# Mutating a nanobody against a DUF956 family protein

The target is a DUF956 family protein from Lentilactobacillus.

Target sequence: MNKLLKFQTHNPLNQFVEKQVNANLFVNQLTAMAGSLTLGNTGVEFERQFKNGFIQIPYSEIKSVEVQIIFKKFYRGIFIETNEGQRFNFVTSKTKDLVHVFNRKLPSGKVKRYVHKKKARQ

Starting nanobody, numbered sequentially along the chain: QVQLVESGGGLVQAGGSLRLSCVVSGSLSGAIAMGWYRQAPGKQRELVAAITTDGTTEYVDSVKGRFTISKDNAKKTVYLQMNSLKPEDTADYFCNLKFGSRVIFLVWGQGTQVTVSS

Structure prediction before any mutation:
Amino acid sequence: MNKLLKFQTHNPLNQFVEKQVNANLFVNQLTAMAGSLTLGNTGVEFERQFKNGFIQIPYSEIKSVEVQIIFKKFYRGIFIETNEGQRFNFVTSKTKDLVHVFNRKLPSGKVKRYVHKKKARQ
Amino acid sequence: QVQLVESGGGLVQAGGSLRLSCVVSGSLSGAIAMGWYRQAPGKQRELVAAITTDGTTEYVDSVKGRFTISKDNAKKTVYLQMNSLKPEDTADYFCNLKFGSRVIFLVWGQGTQVTVSS
Repeated sequence: MNKLLKFQTHNPLNQFVEKQVNANLFVNQLTAMAGSLTLGNTGVEFERQFKNGFIQIPYSEIKSVEVQIIFKKFYRGIFIETNEGQRFNFVTSKTKDLVHVFNRKLPSGKVKRYVHKKKARQ
Repeated sequence: QVQLVESGGGLVQAGGSLRLSCVVSGSLSGAIAMGWYRQAPGKQRELVAAITTDGTTEYVDSVKGRFTISKDNAKKTVYLQMNSLKPEDTADYFCNLKFGSRVIFLVWGQGTQVTVSS
């Protein structure tokens, strides 16, 4: 998209909120930014604490949601990968609640378990 | 992480000029545009000027011909040259950085105050 007016518009993505949770956005393994994560009728919104940034991801732009499960039962968070190639890691104690919403909002097969691929490089 | 630091604000008389700077620290990978927004007391934050990574610019009508956005890729810096300043230009000025077009991911600086006295 080359029209800057659409780029600068900050219209709400959602008209209705289905789930809103506190979450941390991890920008790398050591740095996290706290904020409010909202799943609504049209997509995912995240507003950073102190209003120094935000993210809007329409459900139609989600390539996958990978669910982080540790110790076979602890739901740590999610990775959202977008069609444009962005990857966001949200960590929250409410991960199961988010998964229930994503399962209703996304086509079958887009919600899957995160698989660590460190050894696959060999 | 990406951080934006604005500078160059201050008190200036109407008709005067100021040059704002926004220095980016961190990665610009995936960035598509940089911009300047302003927020006057009691008002919503509004776009002032934007520049895409390929150099296309856009301005709100009230500043066209008076303000110029530019960038220096080597210094990772975005500038706003403000000429013929009016009291209506008084606001906090914020730099931002946009990643993605259909997915919106915005980062803001902390702002720099511009006050234009009559």

All structures and binding effects here are computed predictions that would need confirming by experiment.

## CDR3 and CDR2

Binder K98 rests on target F7 and hydrogen-bonds to its backbone, while binder R102 forms salt bridges with target E61 and E84. Say we introduce K98Y and R102S: gain, loss, or no real change in predicted binding?

A large loss. The mutant cannot be placed reliably on the target. The missing salt bridges may be responsible, though either mutation could contribute, and the starting sequence remains the working design.

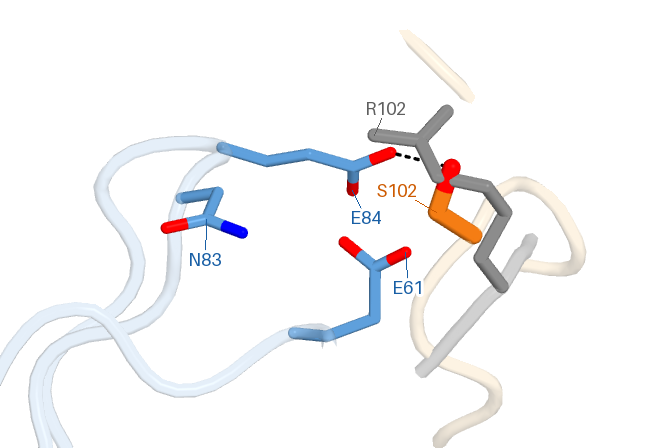
R102S near target E61, N83 and E84, with the old side chain gray, the new one orange and target residues blue. Throughout, dashed lines are the polar contacts of just the one model drawn; only those that persist from model to model count as bonds in the text.

Binder E58 lies against target L4 and L5, G100 grazes target E84 and Q86, and F105 contacts target I55 and F88. What are E58I, G100L and F105Y likely to do to binding?

They are predicted to diminish it greatly. No dependable complex emerges, so the contacts cannot single out a cause.

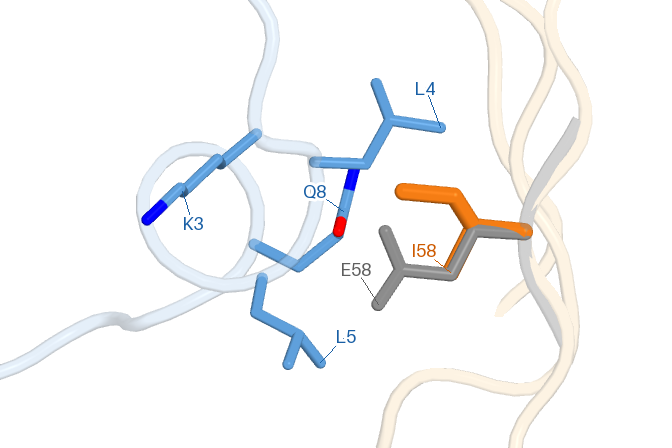
E58I, overlaid on the earlier pose, near target K3, L4, L5 and Q8.

Binder S101 hydrogen-bonds to target E84, next to the salt bridges made by R102. How would S101D and R102L change the interaction?

They would weaken it sharply in the model, leaving the binder's position uncertain. Adding a negative charge and removing a positive one probably suits this acidic patch poorly.

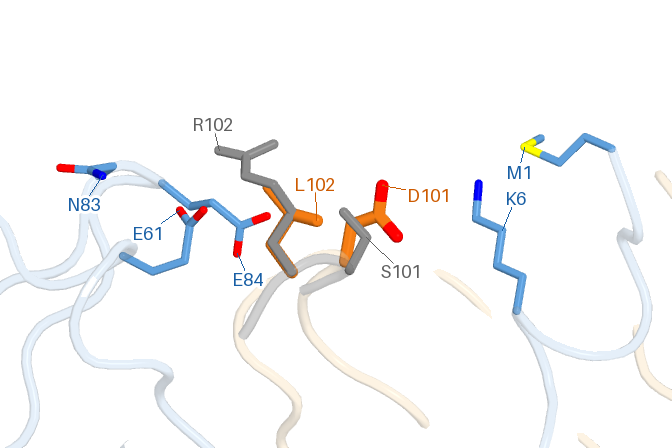
S101D and R102L near target K6, E61, N83 and E84.

Binder V103 nestles among target I57, E61, T82, E84, Q86 and F88. F105 meets target I55 and F88, and V107 brushes target R48, N52 and G53. Do V103H, F105L and V107L tighten or loosen the modelled complex?

They loosen it greatly, and no clear binding mode remains. Histidine may be too large and polar for the valine's niche, but its effect is not isolated.

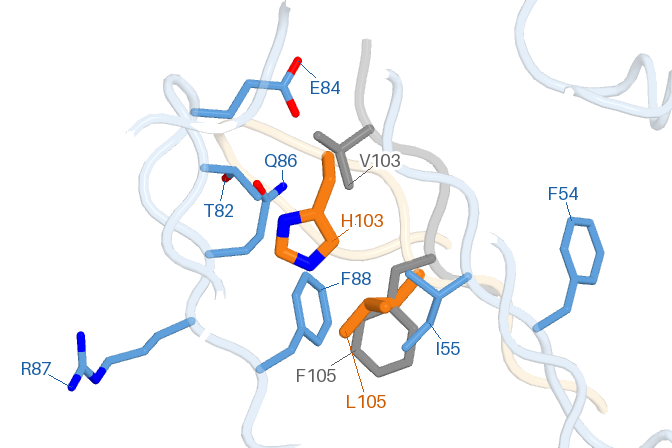
V103H and F105L, overlaid on the earlier pose, near target I55, T82, E84, Q86 and F88.

## The first half of CDR3

Binder K98 contacts target F7, and F99 only skims target Q86. Is the predicted effect of K98R and F99W on affinity positive, negative, or null?

About null, so neither is kept. R98 still lies against target F7, without the hydrogen bond, and W99 remains peripheral. Both preserve the side chain's character, which may be why little changes.

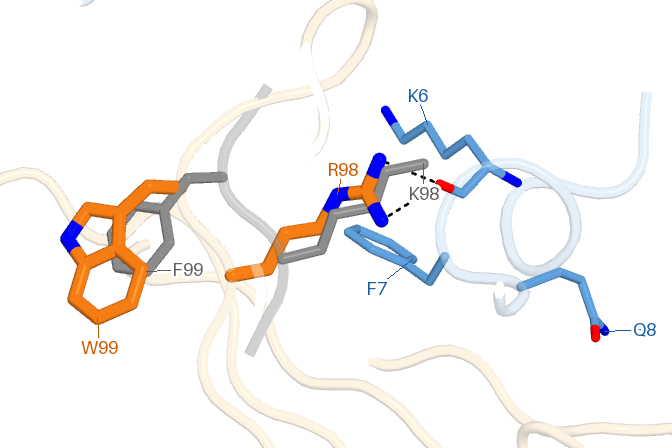
K98R and F99W with target K6, F7 and Q8.

Binder N96 has no steady partner, K98 touches target F7, and S101 bonds to target E84. In what direction, if any, would N96M, K98R and S101R move predicted binding?

Upward, and this mutant becomes the working design. The binder shifts: M96 grazes target L5, while R98 contacts target L4 and F7 and hydrogen-bonds to the L4 backbone. R101 keeps only its backbone bond to target E84. Added contact with the target's helix may help, as may positive charge near the acidic patch, but the credit cannot be divided.

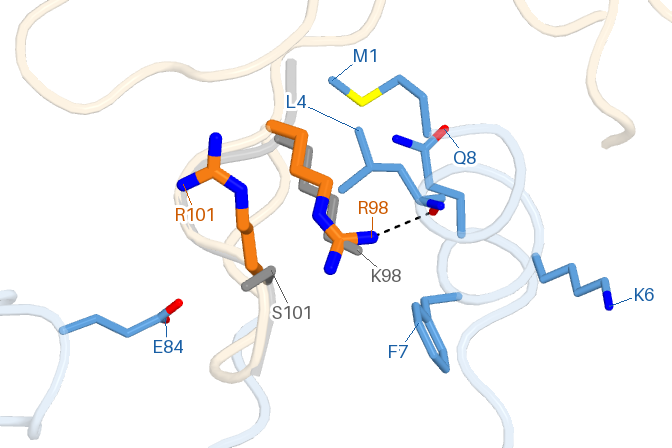
K98R and S101R with target L4, K6, F7 and E84.

## Across the three CDRs

Binder A50 makes no lasting contact, while I104 lies against target Q56 and pairs with its backbone. With A50G and I104Y, should we expect gain, loss, or no real change in binding?

A large predicted loss, with no trustworthy placement. Tyrosine might crowd the paired backbones, or glycine might make CDR2 too flexible.

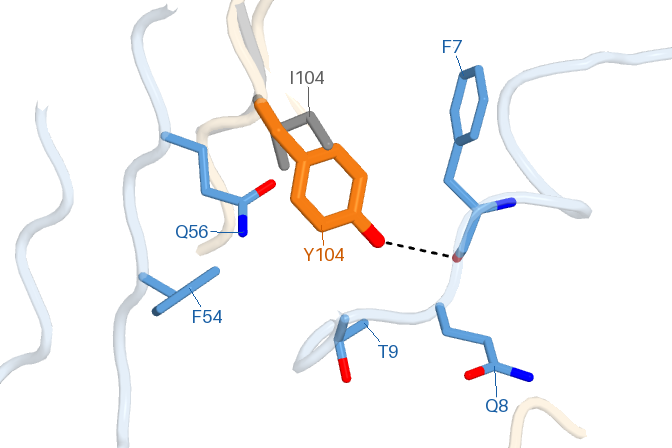
I104Y near target F7, T9, F54 and Q56.

Neither S29 nor I32, in the binder's CDR1, steadily touches the target. What are S29F and I32V likely to do to binding?

They are predicted to enhance it, and both join the working design. Neither new residue makes steady contact either, so the contacts leave this gain unexplained.

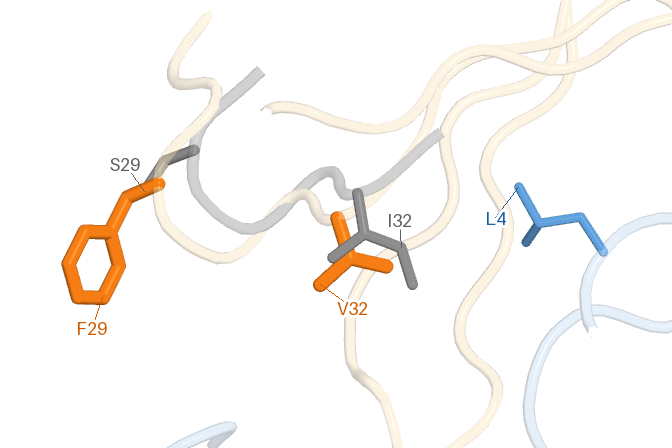
S29F and I32V with target L4.

Binder G100 skims target E84 and Q86. V103 now sits against target I57, E61 and T82, its backbone bonded to E84. How would G100S and V103G change the modelled interaction?

They would weaken it greatly, leaving no well-defined complex. Glycine at 103 probably empties a small niche, though serine at 100 could also disturb the loop.

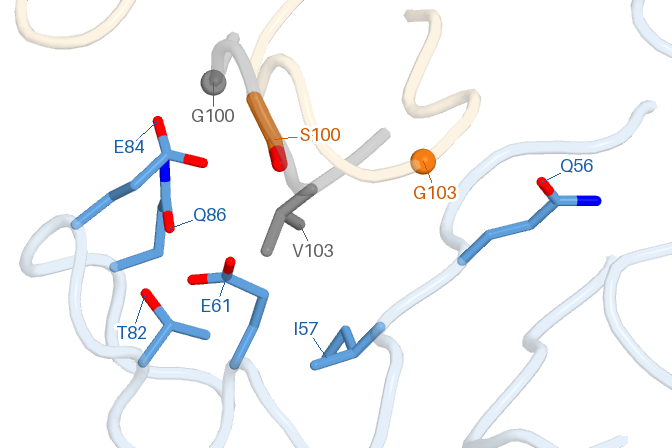
V103G and G100S, overlaid on the earlier pose, near target I57, E61, T82 and E84.

Binder A31 lacks a steady partner, whereas E58 touches target L4 and L5 and hydrogen-bonds to the L4 backbone. In the model, do A31V and E58V tighten or loosen the complex?

They tighten it, and both are carried forward. Neither valine steadily touches the target, but binder Q44 now meets target H10, binder R45 bonds to the backbone of target K51, and binder I104 reaches target F54. The benefit may come indirectly, from how the nanobody settles.

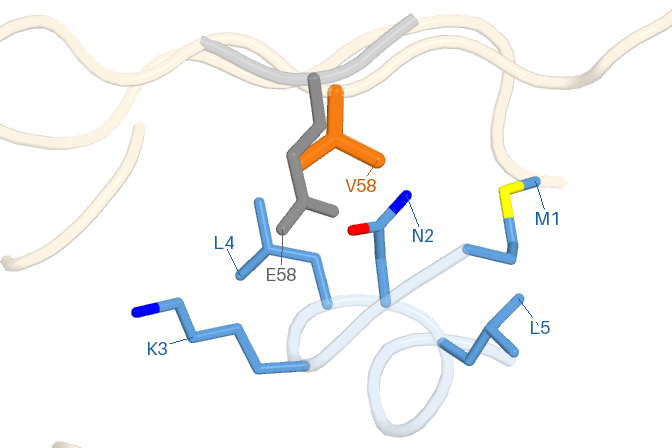
E58V near target K3, L4 and L5.

Binder T52 brushes target L4, and V107 rests on target L30. Is the computed effect of T52A and V107R on affinity positive, negative, or null?

Strongly negative, with no reliable docking. A long, charged arginine is plausibly a poor partner for leucine, although T52A may contribute.

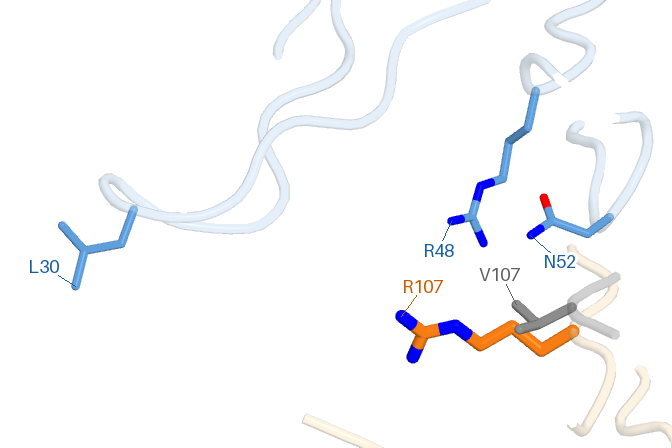
V107R near target L30, R48 and N52.

The backbones of binder R101 and R102 bond to target E84, and R102 forms a salt bridge with target E61. Which way, if any, would R101S and R102D move predicted binding?

Far downward. The binder finds no convincing position, probably because aspartate faces repelling glutamates and both positive charges are gone.

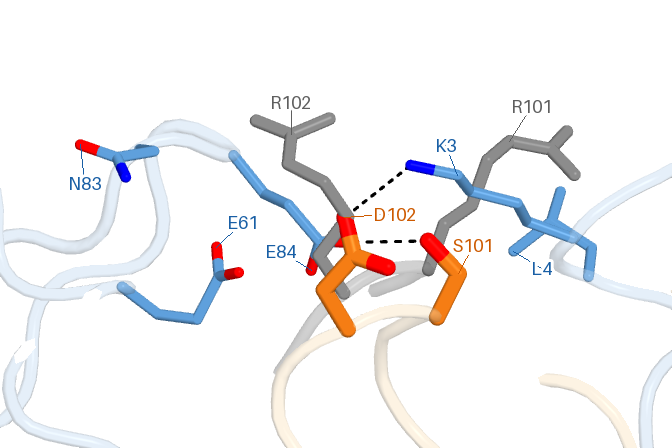
R101S and R102D near target E61, N83 and E84.

Binder V31 and V58 have no steady target contacts. Say we introduce V31A and V58D: gain, loss, or no real change in predicted binding?

A large loss. A31 has no steady partner and D58 touches target L4, but the framework's contacts with target H10 and K51 disappear. This again suggests that one or both positions influence how the binder sits.

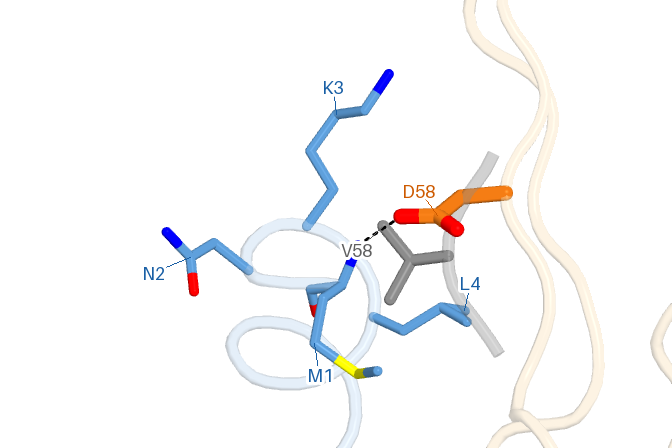
V58D near target M1, N2, K3 and L4.

## CDR3 along the target's strands

Binder G100 lightly touches target E84 and Q86, while R102 lies against target E84 and pairs its charge with E61. What are G100A and R102L likely to do to binding?

They are predicted to diminish it severely, with the complex left uncertain. Leucine cannot form the salt bridge, a likely cause, though losing glycine's flexibility may also matter.

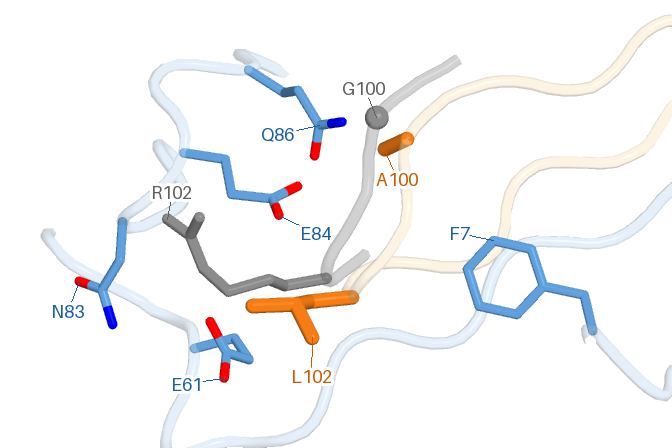
G100A and R102L near target E61, E84 and Q86.

Binder V103 fits against target I57, E61 and T82, and L106 pairs backbones with target F54. How would V103T and L106G change the interaction?

They would weaken it greatly in the model. Both positions keep their backbone bonds, T103 trades target E61 for Q86, and binder M96 gains target F54. However, binder Q1, V2 and R45 lose their contacts with target L30, Q29 and K51, respectively. A polar hydroxyl beside target I57, or a floppier strand at 106, may unsettle the fit.

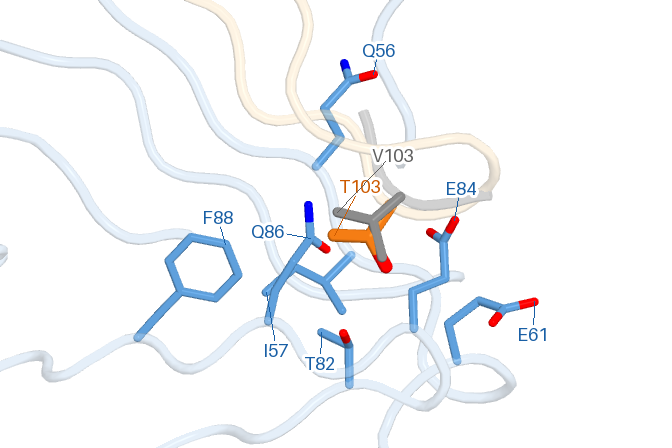
V103T near target I57, E61, T82 and Q86.

Binder R98 leans on target F7, and V103 occupies its niche by target I57, E61 and T82. Do R98Y and V103A tighten or loosen the modelled complex?

They loosen it considerably. Y98 hardly reaches target F7, and A103 loses target E61 while keeping its other contacts. Binder L106 gains target T9, but binder Q1, V2 and Q44 let go of target L30, Q29 and H10. Alanine may underfill the niche, and tyrosine may fit less well beside F7.

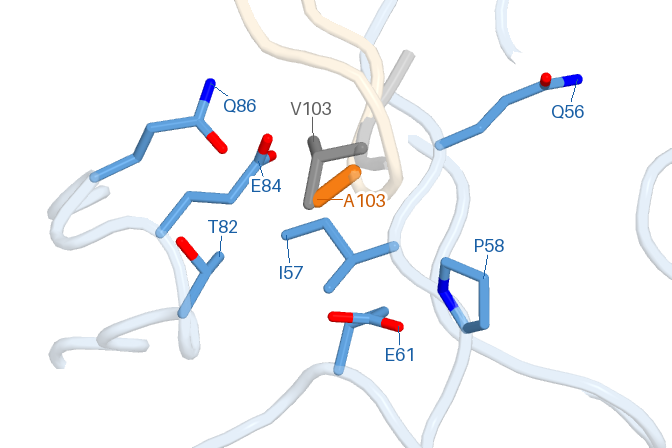
V103A near target I57, E61, T82 and E84.

Binder R102 forms its salt bridge with target E61, and I104 lies across target F54 and Q56. Is the predicted effect of R102Y and I104A on affinity positive, negative, or null?

Strongly negative. The backbone bonds survive, and Y102 still touches target E61 and E84, but without a salt bridge. A104 loses the side-chain packing. Binder V103 gains target Q86 and F88, apparently too little to compensate.

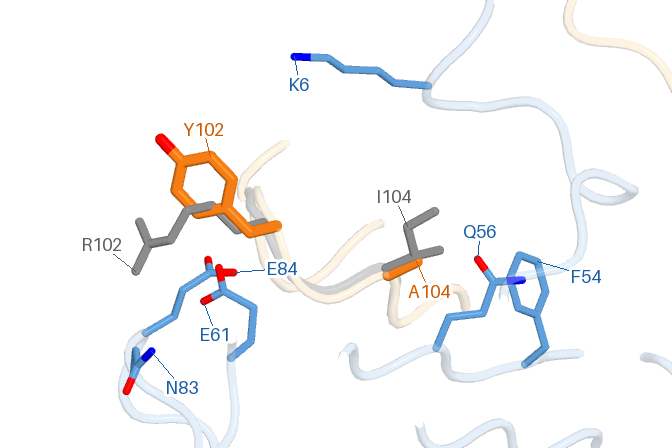
R102Y and I104A near target F54, Q56, E61 and E84.

## The whole interface

The best design carries S29F, A31V, I32V, E58V, N96M, K98R and S101R, and is predicted to bind far better than the start.

Final sequence: QVQLVESGGGLVQAGGSLRLSCVVSGSLFGVVAMGWYRQAPGKQRELVAAITTDGTTVYVDSVKGRFTISKDNAKKTVYLQMNSLKPEDTADYFCMLRFGRRVIFLVWGQGTQVTVSS

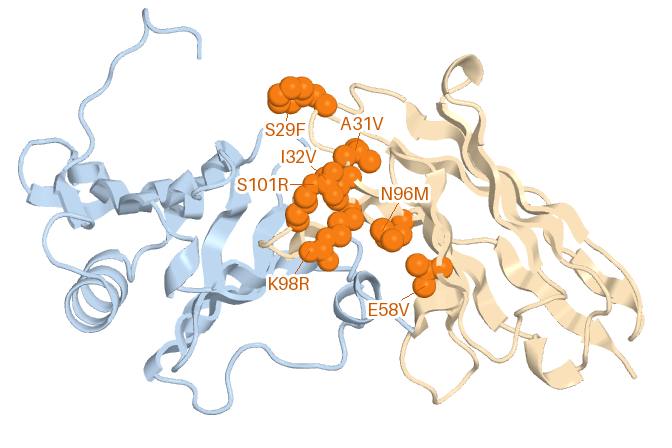
The final complex, with the target pale blue, the binder pale orange and side chains that differ from the start as orange spheres.

In the predictions, CDR3 carries most of the interface. Binder I104, L106 and the adjoining framework W108 pair backbones with target Q56, F54 and N52, while the backbone of binder residues 101 to 103 bonds to target E84.

The predictions favor arginine at binder 102 beside target E61, and a compact, nonpolar valine at 103 against target I57 and T82. They also favor keeping the hydrophobic run that follows: I104 on target F54, F105 on target I55 and F88, and V107 on target L30. Arginine or lysine suits binder 98 beside target F7. Away from this core, the favored combinations include valines at binder 31 and 58, which make no steady contact themselves.

The predictions disfavor acidic residues at binder 101, 102 and possibly 58, any tested replacement of R102 or V103, and glycine in the paired strand. Because every mutant combines mutations, these preferences for single positions remain inferences.